# Side chains at the interface of a minibinder and a DUF3783 protein

The target is a DUF3783 domain-containing protein from Bacillota.

Target sequence: MQQKSTQKILLFSVAAQKVEKIKALCKNLGISVQQVEKSDYGQKLGAIAGITGFKKDGSRYSGADFPAELLVFSGINSSQMDIFLAEYKKAGIEPIGCKAVVTPDNVFWSADKLFREIFREHLFMNR

Starting binder: DPIREYYDGLNAKLLAQFLRRVRRRLRRESRDPEEVRRYFGEYKAYVIRFRPGVFRAYLRLLAAQ

All structures and outcomes here come from computational predictions of the interface, not from measurements.

## Helix 1 and the loop at position 51

The first mutant is K13H/Q17V, and the predicted verdict is a greatly impaired binder. In the starting design, Lys13 forms a salt bridge with target Asp82 and hydrogen bonds with target Ser78, while Gln17 hydrogen-bonds to target Lys99. The mutant cannot be placed reliably on the target. Histidine is shorter than lysine and mostly neutral, and valine's side chain cannot hydrogen-bond, so either edit could be responsible. The starting design remains the current lead.

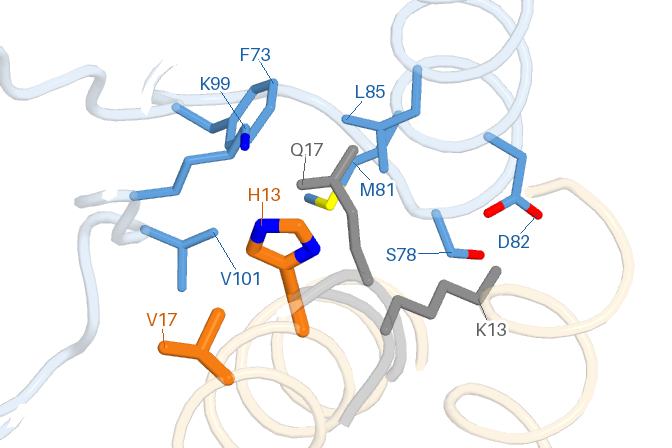
K13H/Q17V near target Ser78, Asp82 and Lys99, with old side chains in gray, new ones in orange and target residues in blue. Each close-up shows one of several predicted models, with close polar atoms joined by dashes; the text counts only contacts that most of the models share.

The binder bearing L14V/R51Q is predicted to fall far short of the current lead. Binder Leu14 nestles among target Phe73, Met81, Lys99 and Ala100, and Arg51, in a binder loop, pairs with target Glu121. Again no dependable pose emerges. Valine may be too short for the hydrophobic patch, and glutamine lacks the charge for a salt bridge.

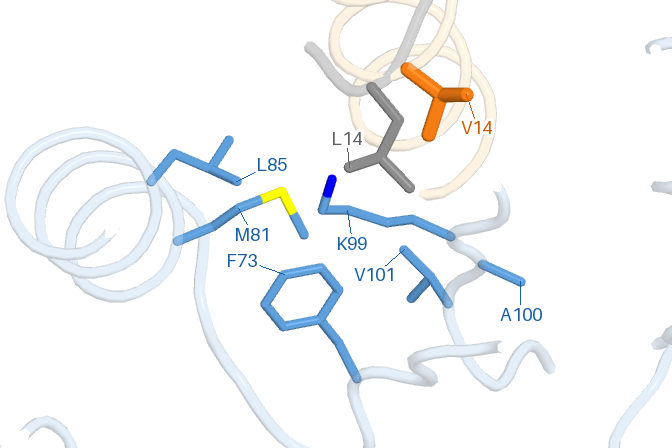
L14V laid onto the earlier design's pose, among target Phe73, Met81, Lys99 and Ala100.

Predicted affinity for F18K is improved. On helix 1, binder Phe18 rests against target His122 and Met125. Lysine keeps the Met125 contact and makes hydrogen bonds to target His122 and the Gly97 backbone, which suggests that this site rewards a flexible chain with a polar tip. F18K is carried forward.

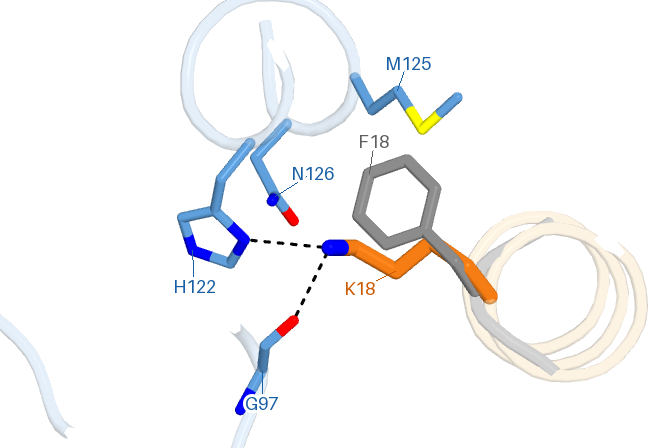
F18K beside target Gly97, His122 and Met125.

## Facing the target's C-terminal helix

For Y46I, the computed verdict is an equivalent binder. Tyr46, on binder helix 2, lies against target Glu121 and Phe124, whereas isoleucine reaches only Phe124. The aromatic ring appears dispensable, but with nothing gained, tyrosine stays.

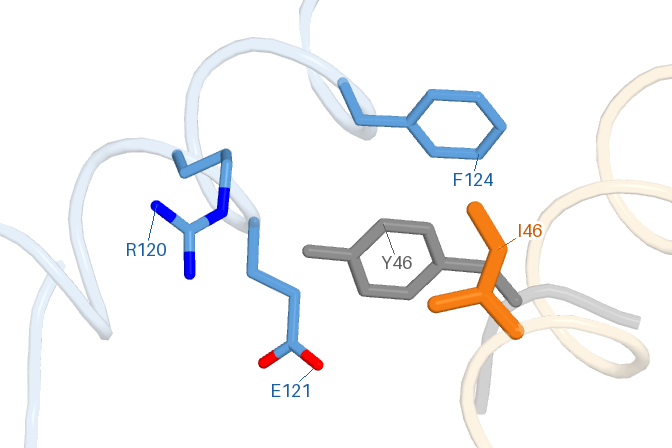
Y46I beside target Glu121 and Phe124.

The binder bearing V22L/F50R is predicted to outperform the current lead. Binder Val22 only grazes target Met125, and the longer leucine settles against it. On helix 2, binder Phe50 has no lasting partner, while arginine lies against target Arg120 despite their shared charge. Binder Lys18 also trades its two hydrogen bonds for a salt bridge with target Glu121. Fuller packing is a plausible cause, though neither edit is tested alone. Both are kept.

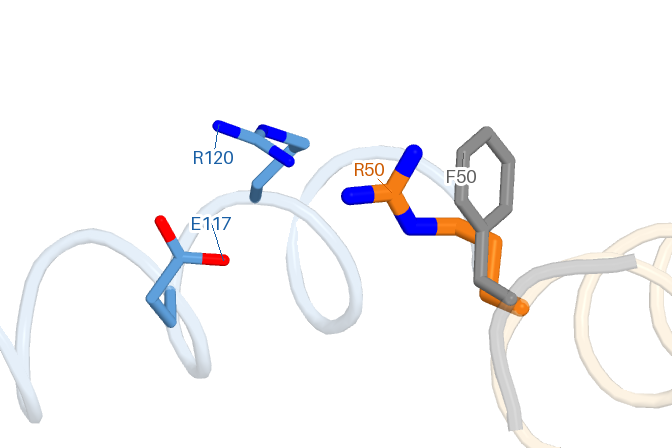
F50R near target Glu117 and Arg120.

Expected affinity for K18Q is essentially unaltered. Glutamine gives up the salt bridge to target Glu121, hydrogen-bonds to the target's Gly97 backbone and still touches its Met125. Binder position 18 therefore seems to need polarity more than charge. The current lead keeps lysine.

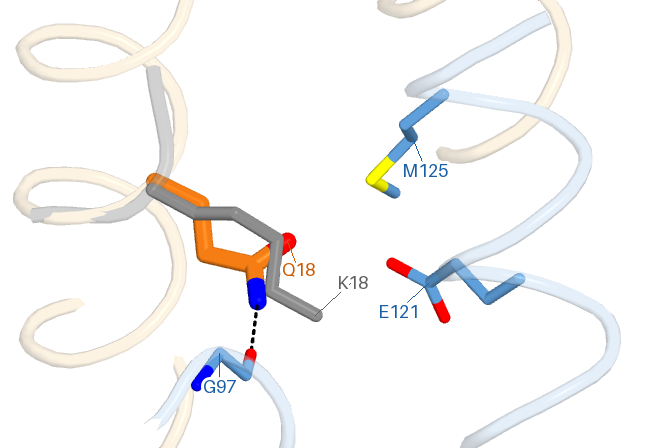
K18Q among target Gly97, Glu121 and Met125.

For N11M/Y46W, the prediction is an equivalent binder. Binder Asn11 skims target Val101 and Thr103, and methionine makes fuller contact with both. Tryptophan meets the same target residues as tyrosine, while binder Tyr39 loses its contact with target Met125. The added bulk brings no net benefit, and neither edit is retained.

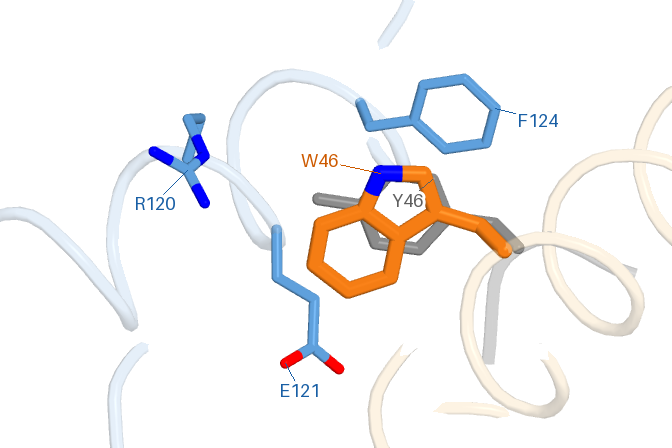
Y46W beside target Glu121 and Phe124.

The Y39R/Y43K mutant is predicted to surpass the current lead. Both tyrosines sit on binder helix 2: Tyr39 hydrogen-bonds to the backbone of target Met125 and Arg127, and Tyr43 bonds to target Glu121 while covering Phe124 and Met125. The new Arg39 hardly reaches the target. Binder Lys43, however, still lies across target Phe124 and Met125 and bonds to the backbone of Phe124 and Arg127, despite the latter's positive charge.

Elsewhere, binder Arg25 gains contact with target Asn126, and binder Lys18 leaves target Met125. A lysine amine may suit the exposed carbonyls at the end of the target's helix, but the gain belongs to the pair. Both edits join the current lead.

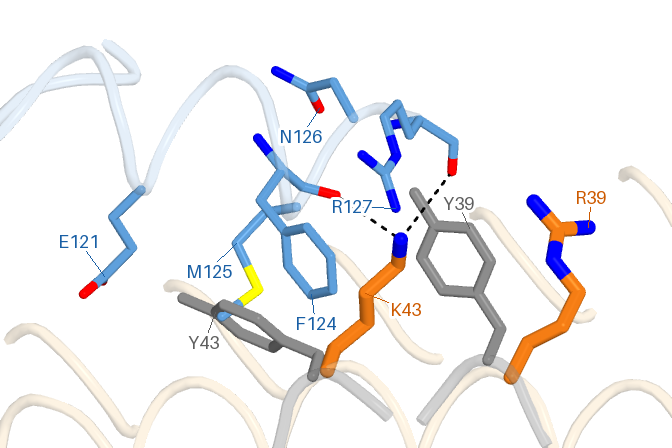
Y39R/Y43K near target Glu121, Phe124, Met125 and Arg127.

## Position 21 and the edges of the interface

Predicted affinity for R21Q is about the same. Arg21, on binder helix 1, touches target Pro95 but sits close to the like-charged target Lys99. Glutamine engages neither, so lost packing and relieved repulsion may cancel. Binder Lys18 switches from target Glu121 to Gly97 and His122. Arginine stays.

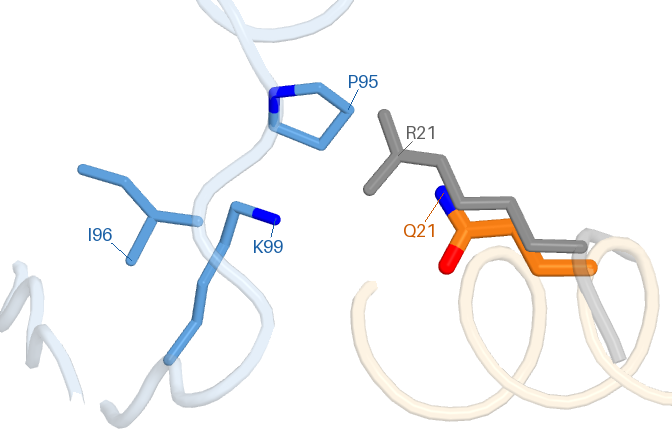
R21Q near target Pro95 and Lys99.

For Y7P/R50K, the modelled verdict is a severely impaired binder. Binder Tyr7 spreads over target Val101, Thr103 and Pro104, while proline reaches only Thr103 and may also distort helix 1. Lysine at binder position 50 finds no stable partner, where arginine sits near target Arg120. Binder Lys18 again leaves target Glu121 for Gly97. Proline is the likelier cause on chemical grounds, although the pair cannot establish that. Both edits are dropped.

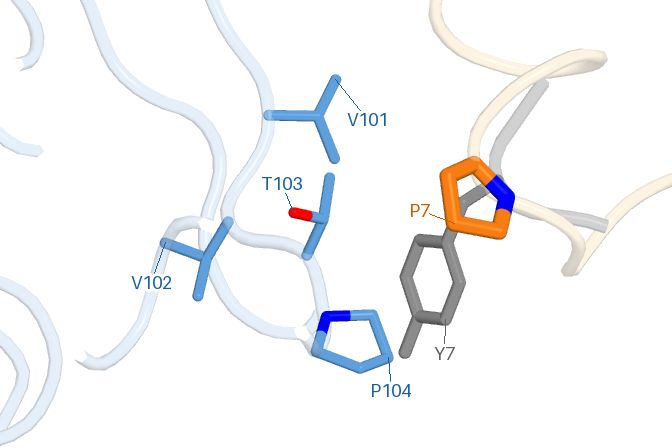
Y7P beside target Val101, Thr103 and Pro104.

The binder bearing R21K/V47I is expected to perform like the current lead. Lysine loses the contact with target Pro95 and keeps a positive charge near target Lys99. On helix 2, isoleucine presses against target Glu121 and Met125, which binder Val47 only brushes. These changes may offset each other or simply matter little, and neither is adopted.

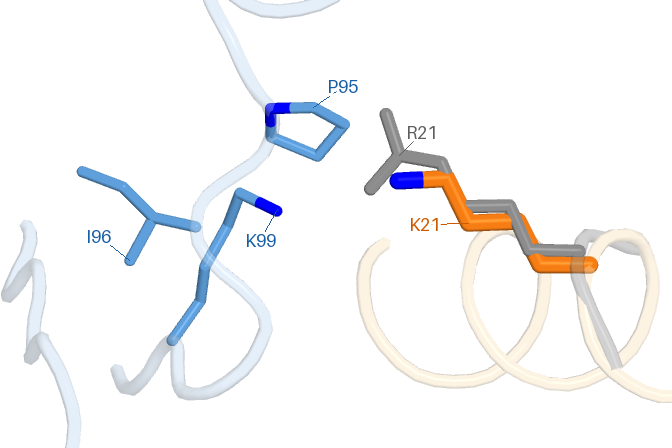
R21K near target Pro95 and Lys99.

Computed affinity for R21A is effectively unaltered. Alanine holds no contact with target Pro95 and puts no charge near target Lys99. Since removing most of the side chain makes so little difference, binder Arg21 probably contributes little on balance. The current lead stands.

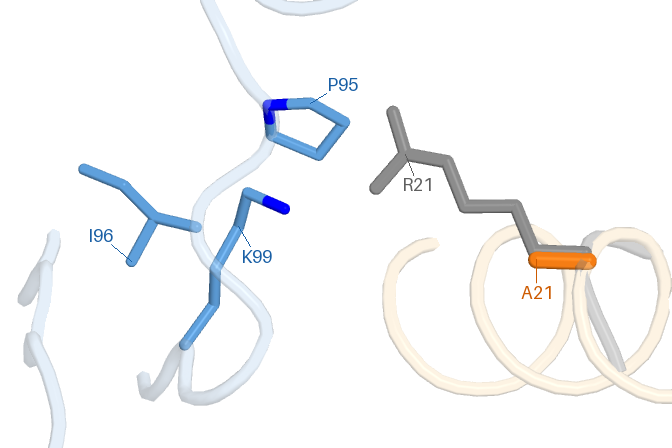
R21A near target Pro95, Ile96 and Lys99.

For R4V/R51G, the predicted verdict is a greatly impaired binder. Two salt bridges vanish, from binder Arg4 to target Asp105 and from binder Arg51 to target Glu121, and neither replacement engages the target. New packing of binder Lys18 and Val47 against target Met125 does not compensate, so both arginines stay. Both mutants that remove Arg51 fare badly, which suggests that its charge matters, though each carries a second edit.

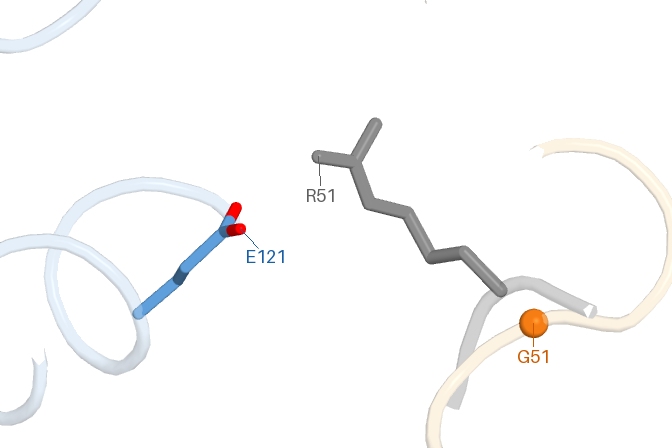
R51G near target Glu121.

## Along helix 1 and around target Met125

The binder bearing K18W/K43W is predicted to underperform the current lead. Both tryptophans touch target Met125, and the one at position 43 also meets target Phe124. However, the lysines' salt bridge to target Glu121 and hydrogen bonds to the target backbone are gone. Binder Lys13 gains some packing against target Ser78. Large rings appear to be a poor exchange for these polar contacts, and the lysines remain.

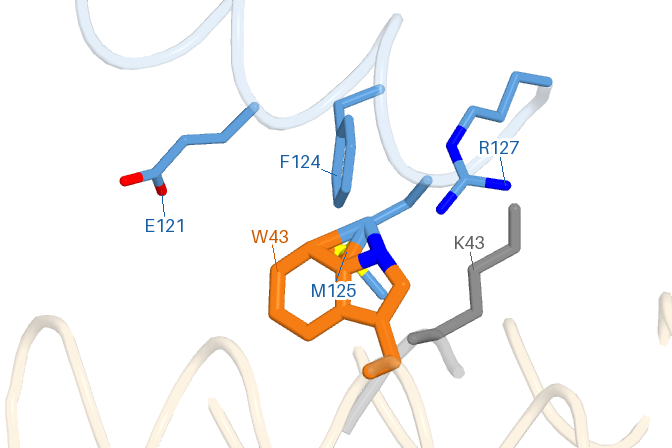
K43W beside target Phe124, Met125 and Arg127.

Modelled affinity for R4H/N11M is little changed. Histidine replaces the salt bridge to target Asp105 with a hydrogen bond, which may be an adequate substitute, and methionine again covers target Val101 and Thr103. Binder Leu14 picks up target Leu85, binder Leu22 loses target Met125, and binder Lys18 moves from target Glu121 to Gly97. Neither edit is carried forward.

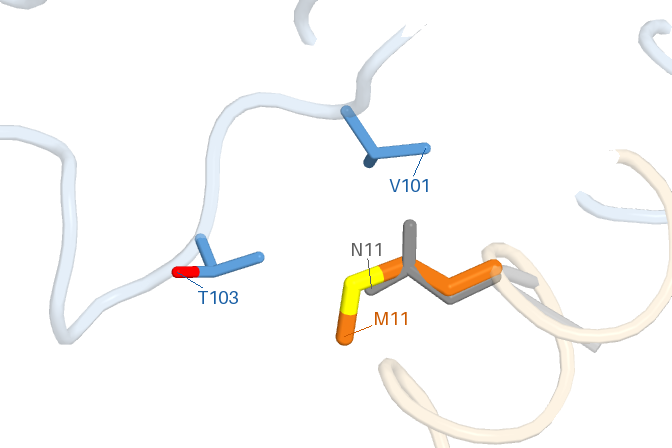
N11M beside target Val101 and Thr103.

For L10F/R21K, the prediction is an impaired binder. Binder Leu10 fits against target Ser78, Met81 and Val101, and phenylalanine extends this to Ile76 and Asn77. Meanwhile, binder Leu14 loses target Phe73, binder Lys18 exchanges target Glu121 for Gly97 and His122, and the new Lys21 only grazes target Pro95. Because position 21 tolerates other edits, one inference is that the larger ring disturbs the seating of helix 1. The current lead is unchanged.

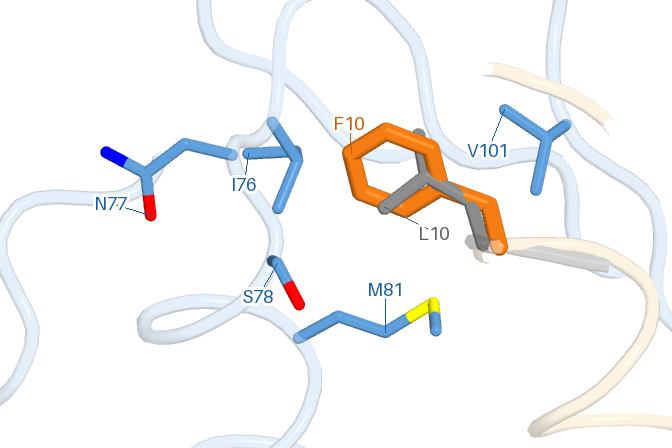
L10F among target Ile76, Asn77, Ser78, Met81 and Val101.

The binder bearing I3V/L22H is expected to match the current lead. Binder position 3 scarcely reaches target Pro104 with either side chain. Histidine keeps leucine's contact with target Met125, bonds to its backbone and also touches target Asn126. Binder Lys18 and Leu19 close in on target Met125 and binder Leu14 gains target Leu85, while binder Lys43 loses its packing against target Phe124. The contacts do not explain why nothing is gained, and neither edit is kept.

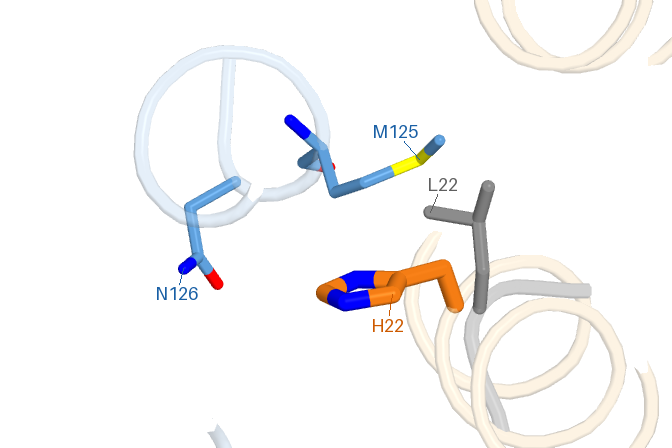
L22H beside target Met125 and Asn126.

## The interface as a whole

The best design carries F18K/V22L/Y39R/Y43K/F50R and is predicted to bind far better than the starting design.

Final binder: DPIREYYDGLNAKLLAQKLRRLRRRLRRESRDPEEVRRRFGEKKAYVIRRRPGVFRAYLRLLAAQ

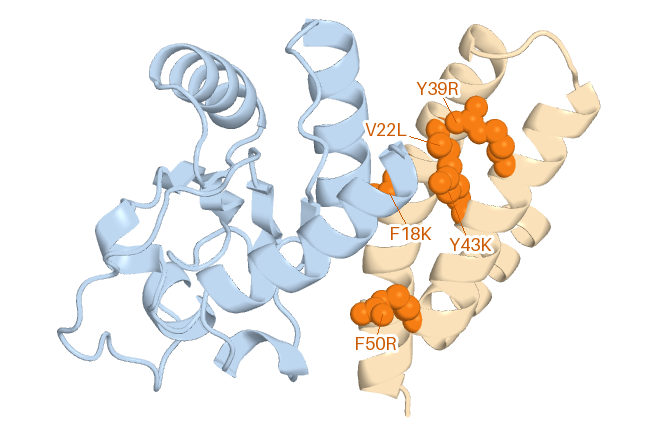
The final complex, with the target in pale blue, the binder in pale orange and side chains that differ from the start as orange spheres.

The predictions favor a hydrophobic stripe on binder helix 1, with Tyr7, Leu10 and Leu14 covering the target from Pro104 and Val101 to Met81 and Phe73. They also favor polar partners around it: binder Arg4 for target Asp105, binder Lys13 for target Asp82, binder Gln17 for target Lys99 and binder Arg51 for target Glu121. These preferences rest on paired edits, so each residue's share is uncertain.

Near target Met125, the favored binder has lysine or glutamine at 18, leucine or histidine at 22, and a lysine at 43 that reaches the target backbone. Arginines at binder positions 39 and 50 accompany predicted gains but make little contact in the final design, and positions 11, 21 and 46 accept varied side chains.

The changes to avoid in the binder appear to be proline at 7, a bulky ring at 10, a shorter side chain at 14, aromatic rings at 18 and 43, and removal of a salt bridge with no polar contact to replace it.